Biochemist: A lone tyrosine stands out in this glycine-rich site on our target, sarcosine oxidase subunit gamma from Acidimicrobiia.

The target reads: MAESPAFESPVVRSYESSSGGPLMLTDASATTKWLVRAETGGAAADRMDAPFGSSRTAGGGAFVMGSRPGEWIVTGPADAVAEVVAGLDGVDSSEFVTALDWTHGRALFLVTGTDAPRMLEKVCSLDWSDAMTPNGAVASASVAKVTCDIARYDGDSAPTYMIFCDRSFGQYLFDALIDAGDEFGLAVGLPNG

The starting minibinder reads: NFFYYSEKFQEKYIEFQEKFDELIENGVDEQEAIKQATEFYEEKFPGDPDLPLIVILLMAFLQ

Predicted starting complex, target first:
């Protein structure tokens, strides 16, 4: 078994955890993230099976987001993500296909709760209505002036938004989200400190 | 308790966490324990859309 260097979250300040509330912010930056790029309309794109603007789940808890034409973010447990990426093996060598581990380069935050759309409207101009951002939707948008990739994925629970940004903005964005969520009783999940 | 998840979600999260904790107590390393707990979960709750969120939350709370 190979040992990897410990991941260090871009969120370095300590926060008081609070008991549950109607809205929760979680720093999930340690989650494995890979960027896949491939030609649109090719075999790799077919295997990713997540058209631009949409997402799907894969086995083992992996999540696949069509973040741009010919571009996907794959996130989840390391082995599950690796399996999705390995599923691209054997794509015709004439196709352009690349996969890059972005785990250390991106922050990932989860915002969960029925008030999440109302909170996000304070810092993002994206239309958060269910008709425009239904469960499974993926978009790029500015959040508190930070370029983000965003996926809405509720599972069987309350609305959840996965928000990815460049790690260099992670501390700033996390604090901006806390500020935006304050009026909704936002609770900060782990990890702290 | 965890937050604004339904009671059913919380029960499934606890089952996942208990399986993970059991594996850790038995000497399974962390990444392998996540994999095996996920396999346990998929067998018990086939096709459950909550799985990615449950795994991500467990991993986040381990940090």
């Amino acid at each position: 078994m190979a040992e990897s260097p410990a991941f260090e979250s871009p969120v370095v300040r300590s926060y008081e955890s609070s008991s549950g509330g109607p809205l929760m912010l979680t720093d999930a930056s340690a989650t494995t993230k890979w960027l896949v790029r491939a030609e649109t309309g090719g075999a790799a794109a077919d295997r990713m099976d997540a058209p631009f603007g949409s997402s799907r789940t894969a086995g083992g808890g992996a999540f696949v987001m069509g973040s741009r034409p010919g571009e996907w973010i794959v996130t989840g447990p390391a082995d599950a993500v690796a399996e999705v990426v390995a599923g691209l093996d054997g794509v015709d060598s004439s196709e352009f296909v690349t996969a890059l581990d972005w785990t250390h380069g991106r922050a990932l935050f989860l915002v969960t709760g029925t008030d999440a759309p109302r909170m996000l409207e304070k810092v993002c101009s994206l239309d958060w209505s269910d008709a425009m951002t239904p469960n499974g939707a993926v978009a790029s948008a500015s959040v508190a002036k930070v370029t983000c990739d965003i996926a809405r994925y509720d599972g069987d629970s309350a609305p959840t938004y996965m928000i990815f940004c460049d790690r260099s903005f992670g501390q700033y964005l996390f604090d901006a989200l806390i500020d935006a969520g304050d009026e909704f009783g936002l609770a900060v999940g782990l990890p702290n400190g | 308790n965890f937050f604004y998840y339904s009671e059913k979600f919380q029960e499934k999260y606890i089952e996942f966490q208990e399986k993970f904790d059991e594996l850790i107590e038995n000497g399974v390393d962390e990444q392998e324990a996540i994999k095996q707990a996920t396999e346990f979960y998929e067998e018990k709750f086939p096709g459950d859309p909550d799985l990615p969120l449950i795994v991500i939350l467990l991993m986040a709370f381990l940090q």

Structural biologist: That tyrosine, target Y153, hydrogen-bonds to the backbone of binder P49. Every structure and binding effect we discuss is computed, not measured.

Biochemist: The first trial is F61->K, in the binder's third helix. True or false: it costs some binding.

Structural biologist: False; predicted binding improves, making this the current lead. F61 lies against target G189 and L190, and lysine keeps the L190 contact. Binder Y5 and L57 now reach target P191, and binder I56 meets target M162. Lysine may suit an edge where its tip can stay in water.

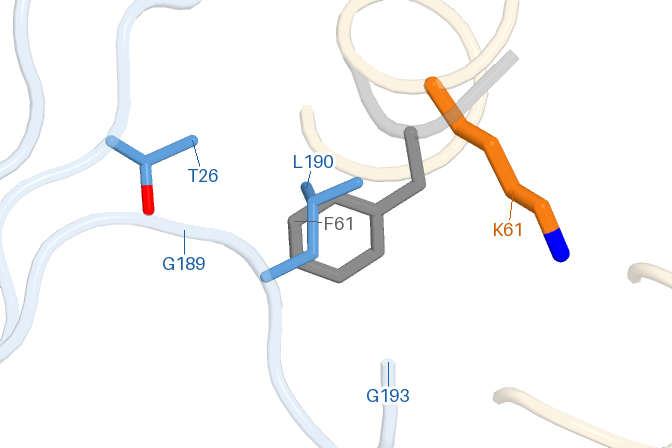
F61->K near target G189 and L190, with the old side chain gray, the new one orange and target residues blue. These views use one predicted model apiece and draw its polar contacts as dashes; some don't hold up in repeat predictions, and the text doesn't count them.

Biochemist: Does Y5->H with Q63->W bind more tightly than the current lead?

Structural biologist: No, modelled binding is weaker, so both are dropped. Y5 touches target P191 and hydrogen-bonds to T112; histidine bonds to target S157 instead. Q63 hydrogen-bonds to target D27 and the backbone of D27, S29 and A30, whereas tryptophan merely rests against F7 and A30. Either change could be responsible.

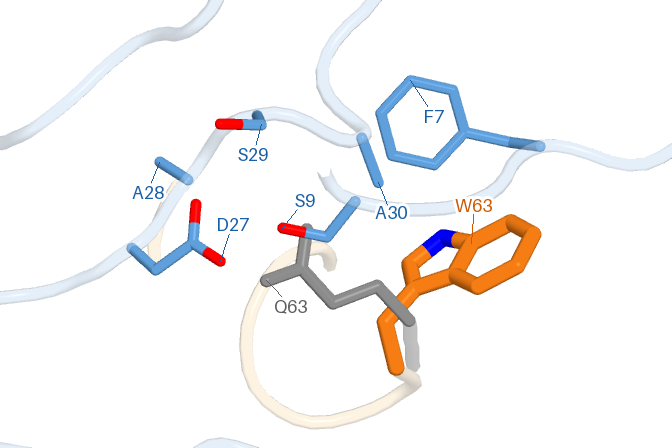
Q63->W beside target F7, D27, S29 and A30.

Biochemist: How do Y4->P and Q31->R together affect recognition?

Structural biologist: Predicted recognition improves, and both join the current lead. In the binder's opening loop, proline keeps target P22 but trades G113, A158 and a hydrogen bond to T114 for M24 and T112. In the second helix, Q31 only grazes target A78, while arginine packs there and forms a salt bridge with D79. Loop fit and charge pairing could each contribute.

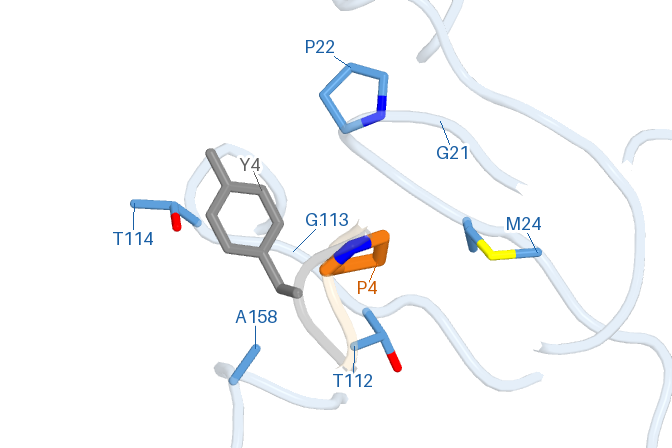
Y4->P among target P22, M24, T112 and T114.

Biochemist: Is the variant with P4->Y and M59->Q a stronger binder?

Structural biologist: No, it is predicted to be weaker, and neither stays. Tyrosine keeps target M24 and T112 but exchanges P22 for G21, L23 and G113. Binder M59 sits against target T31 and P77, which the more polar glutamine only skims. This trial alone cannot separate their effects.

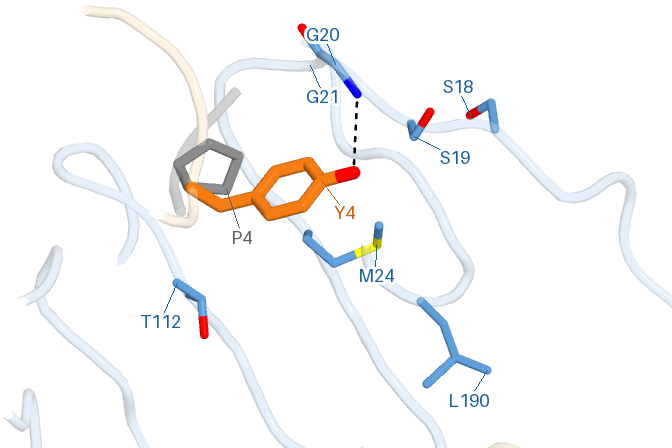
P4->Y near target G21, M24 and T112.

Biochemist: True or false: D50->N with M59->Q loses binding.

Structural biologist: False; computed binding is retained, and the current lead stands. Asparagine keeps D50's hydrogen bond to the backbone of target D156 and also bonds to its side chain. Glutamine again loosens contact with target T31 and P77. That points toward P4->Y as the previous problem, unless asparagine compensates here.

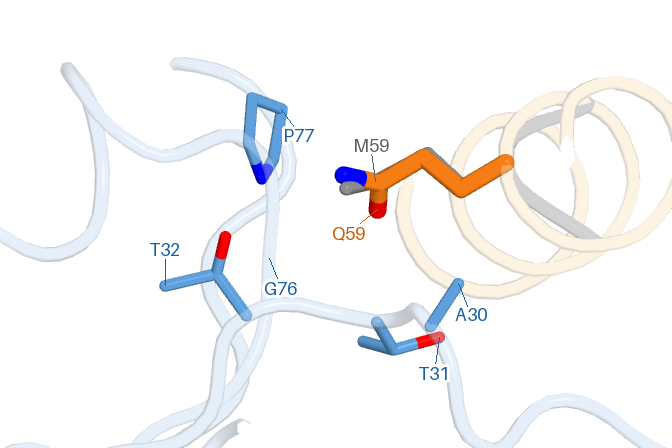
M59->Q beside target T31 and P77.

Biochemist: Does N1->S tighten binding?

Structural biologist: No, predicted binding is essentially unchanged, so N1 stays. Neither residue makes lasting contact with the target.

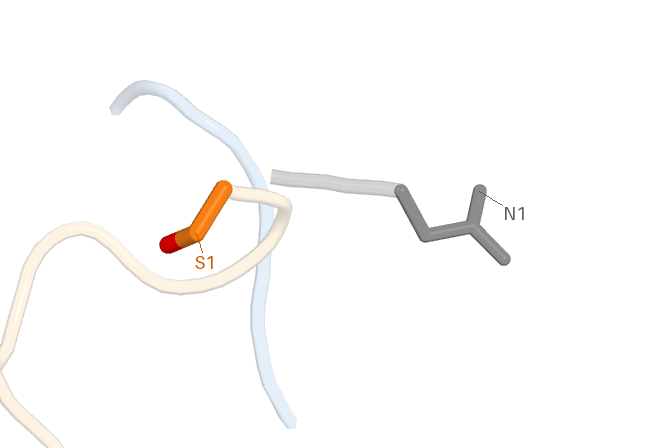
N1->S, with the old binder laid onto the new pose and no target residue close enough to draw.

Biochemist: Help me understand what Y5->F does to recognition.

Structural biologist: It looks much the same in the model, and Y5 stays. Removing the hydroxyl loses the hydrogen bond to target T112. The ring also leaves M24 but still touches T112 and P191, suggesting that the bond is dispensable.

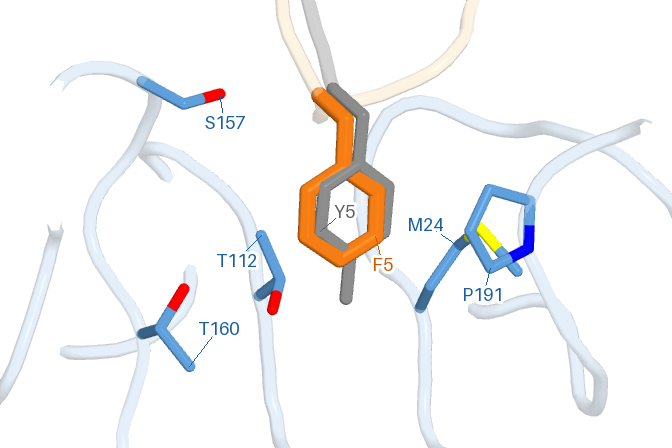
Y5->F among target M24, T112 and P191.

Biochemist: Does D50->N alone make a stronger binder?

Structural biologist: No, it is expected to bind about as well, and is not kept. The backbone bond to target D156 persists, and the added side-chain bond brings no evident benefit. So asparagine probably masks no penalty from M59->Q in the earlier pair.

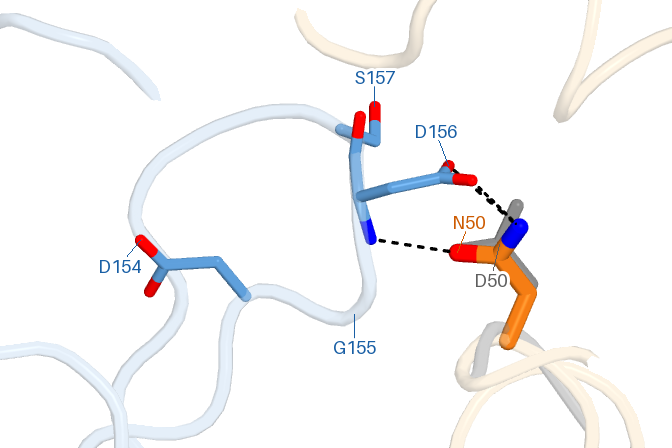
D50->N beside the target loop from D154 to S157.

Biochemist: True or false: F2->L sacrifices some binding.

Structural biologist: False; predicted binding holds, though without a gain F2 remains. Phenylalanine leans on target P22, while leucine only brushes G21 and P22, so that contact seems to matter little.

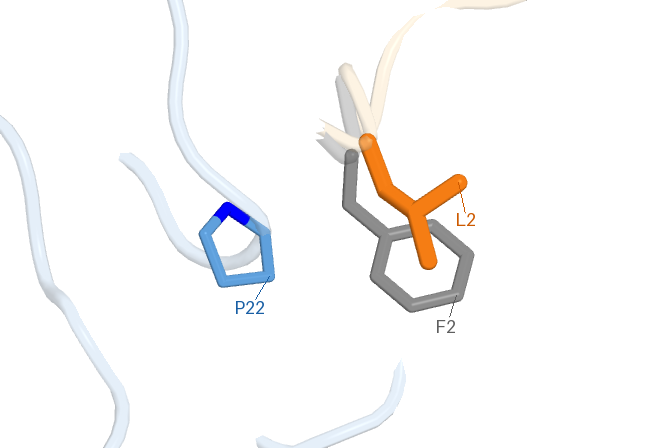
F2->L next to target P22.

Biochemist: Does F2->L combined with T38->S bind more tightly?

Structural biologist: No, computed binding hardly moves, and neither is adopted. Leucine again eases away from target P22. Serine touches target G60 just as threonine does, suggesting the methyl group is unnecessary.

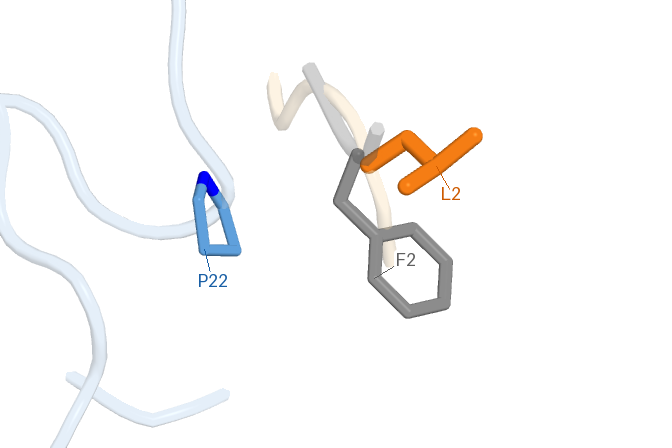
F2->L, from the paired changes, beside target P22.

Biochemist: I wonder how V55->T affects recognition.

Structural biologist: Predicted recognition is about the same, so V55 stays. Both residues rest on target P77, probably because threonine shares valine's branched shape.

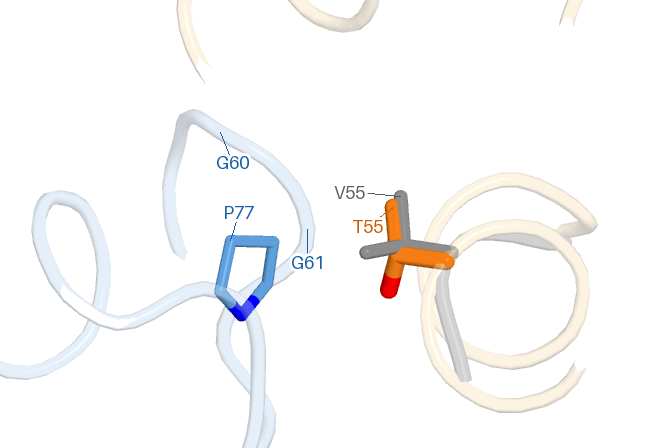
V55->T near target G60, G61 and P77.

Biochemist: Is the binder stronger with both Y5->F and M59->Q?

Structural biologist: No, its modelled affinity is similar, and the current lead carries on. Phenylalanine still touches target T112 but loses the hydrogen bond, along with M24 and P191. Glutamine gives up methionine's close fit against target T31 and P77. Binder S6 gains contact with target S157, but the contacts don't really explain why those losses are tolerated.

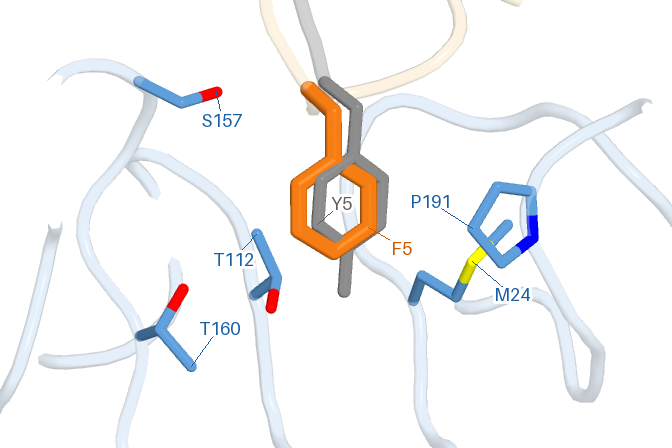
Y5->F near target M24, T112, S157 and P191.

Biochemist: True or false: L57->D costs binding.

Structural biologist: True, predicted binding falls, and L57 stays. Leucine nestles among target T26, L110, L190 and P191, whereas aspartate scarcely reaches M24 and T26. Binder Y5 and Y13 also lose target P191, and binder P52 loses target Y153. A short, charged side chain probably fills this largely nonpolar patch poorly and is costly to take out of water.

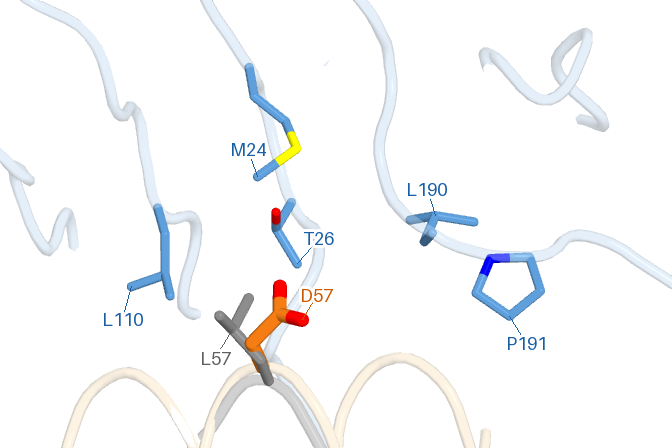
L57->D among target T26, L110, L190 and P191.

Biochemist: Does the F3->G variant hold the target more tightly?

Structural biologist: No, predicted binding is essentially level, and F3 remains. Its ring touches target S19, G20, M24 and P191, while glycine only skims G20 and G21. Binder F2 shifts from target P22 to P191, N192 and G193, which may compensate.

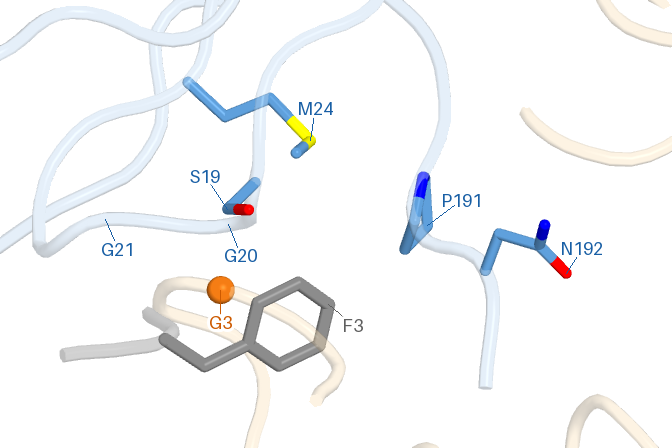
F3->G near target S19, G20, M24 and P191.

Biochemist: What does Q63->G do to recognition?

Structural biologist: Very little, by prediction, so it is not adopted. Glutamine's hydrogen bonds to target D27, S29 and A30 disappear, leaving a faint touch on A30. Those bonds appear optional, so the earlier setback with Y5->H and Q63->W may reflect the histidine or tryptophan's bulk.

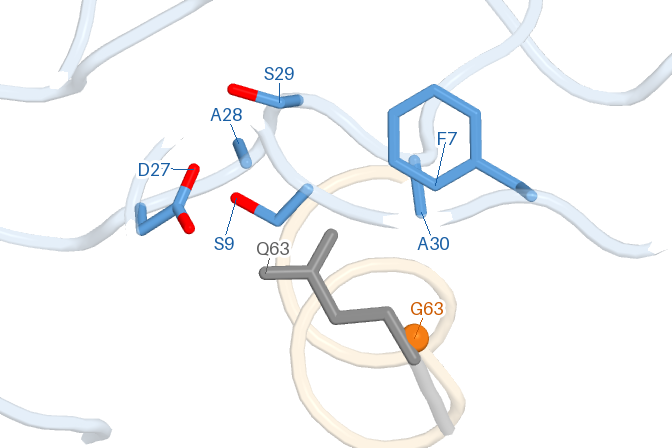
Q63->G beside target D27, S29 and A30.

Biochemist: Which design is best overall?

Structural biologist: The one carrying F61->K, Y4->P and Q31->R. It is predicted to bind far better than the start, with a confidently modelled interface.

Its sequence is: NFFPYSEKFQEKYIEFQEKFDELIENGVDEREAIKQATEFYEEKFPGDPDLPLIVILLMAKLQ

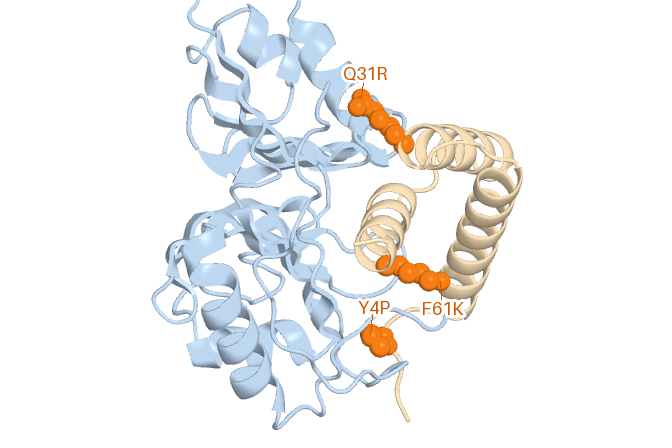
The final complex, with the target pale blue, the binder pale orange and the changed binder side chains P4, R31 and K61 as orange spheres.

Biochemist: So what does this target want from a binder?

Structural biologist: The predictions favor a nonpolar side chain at binder position 57, against target L110, L190 and P191, and lysine over phenylalanine at binder position 61. Single changes support both. They also favor binder P4, against target P22, M24 and T112, together with binder R31, opposite target D79, though that gain belongs to the pair. Binder P49, P52 and L53 surround target Y153, but their preferences are untested.

At binder position 5, tyrosine or phenylalanine serves, and positions 1, 2, 3, 38, 50, 55 and 59 appear tolerant. The predictions argue against aspartate at binder position 57, and against pairing Y5->H with Q63->W or P4->Y with M59->Q. They also caution against judging by hydrogen bonds alone, since adding one at binder position 50 or removing them at 5 or 63 can leave expected binding unchanged.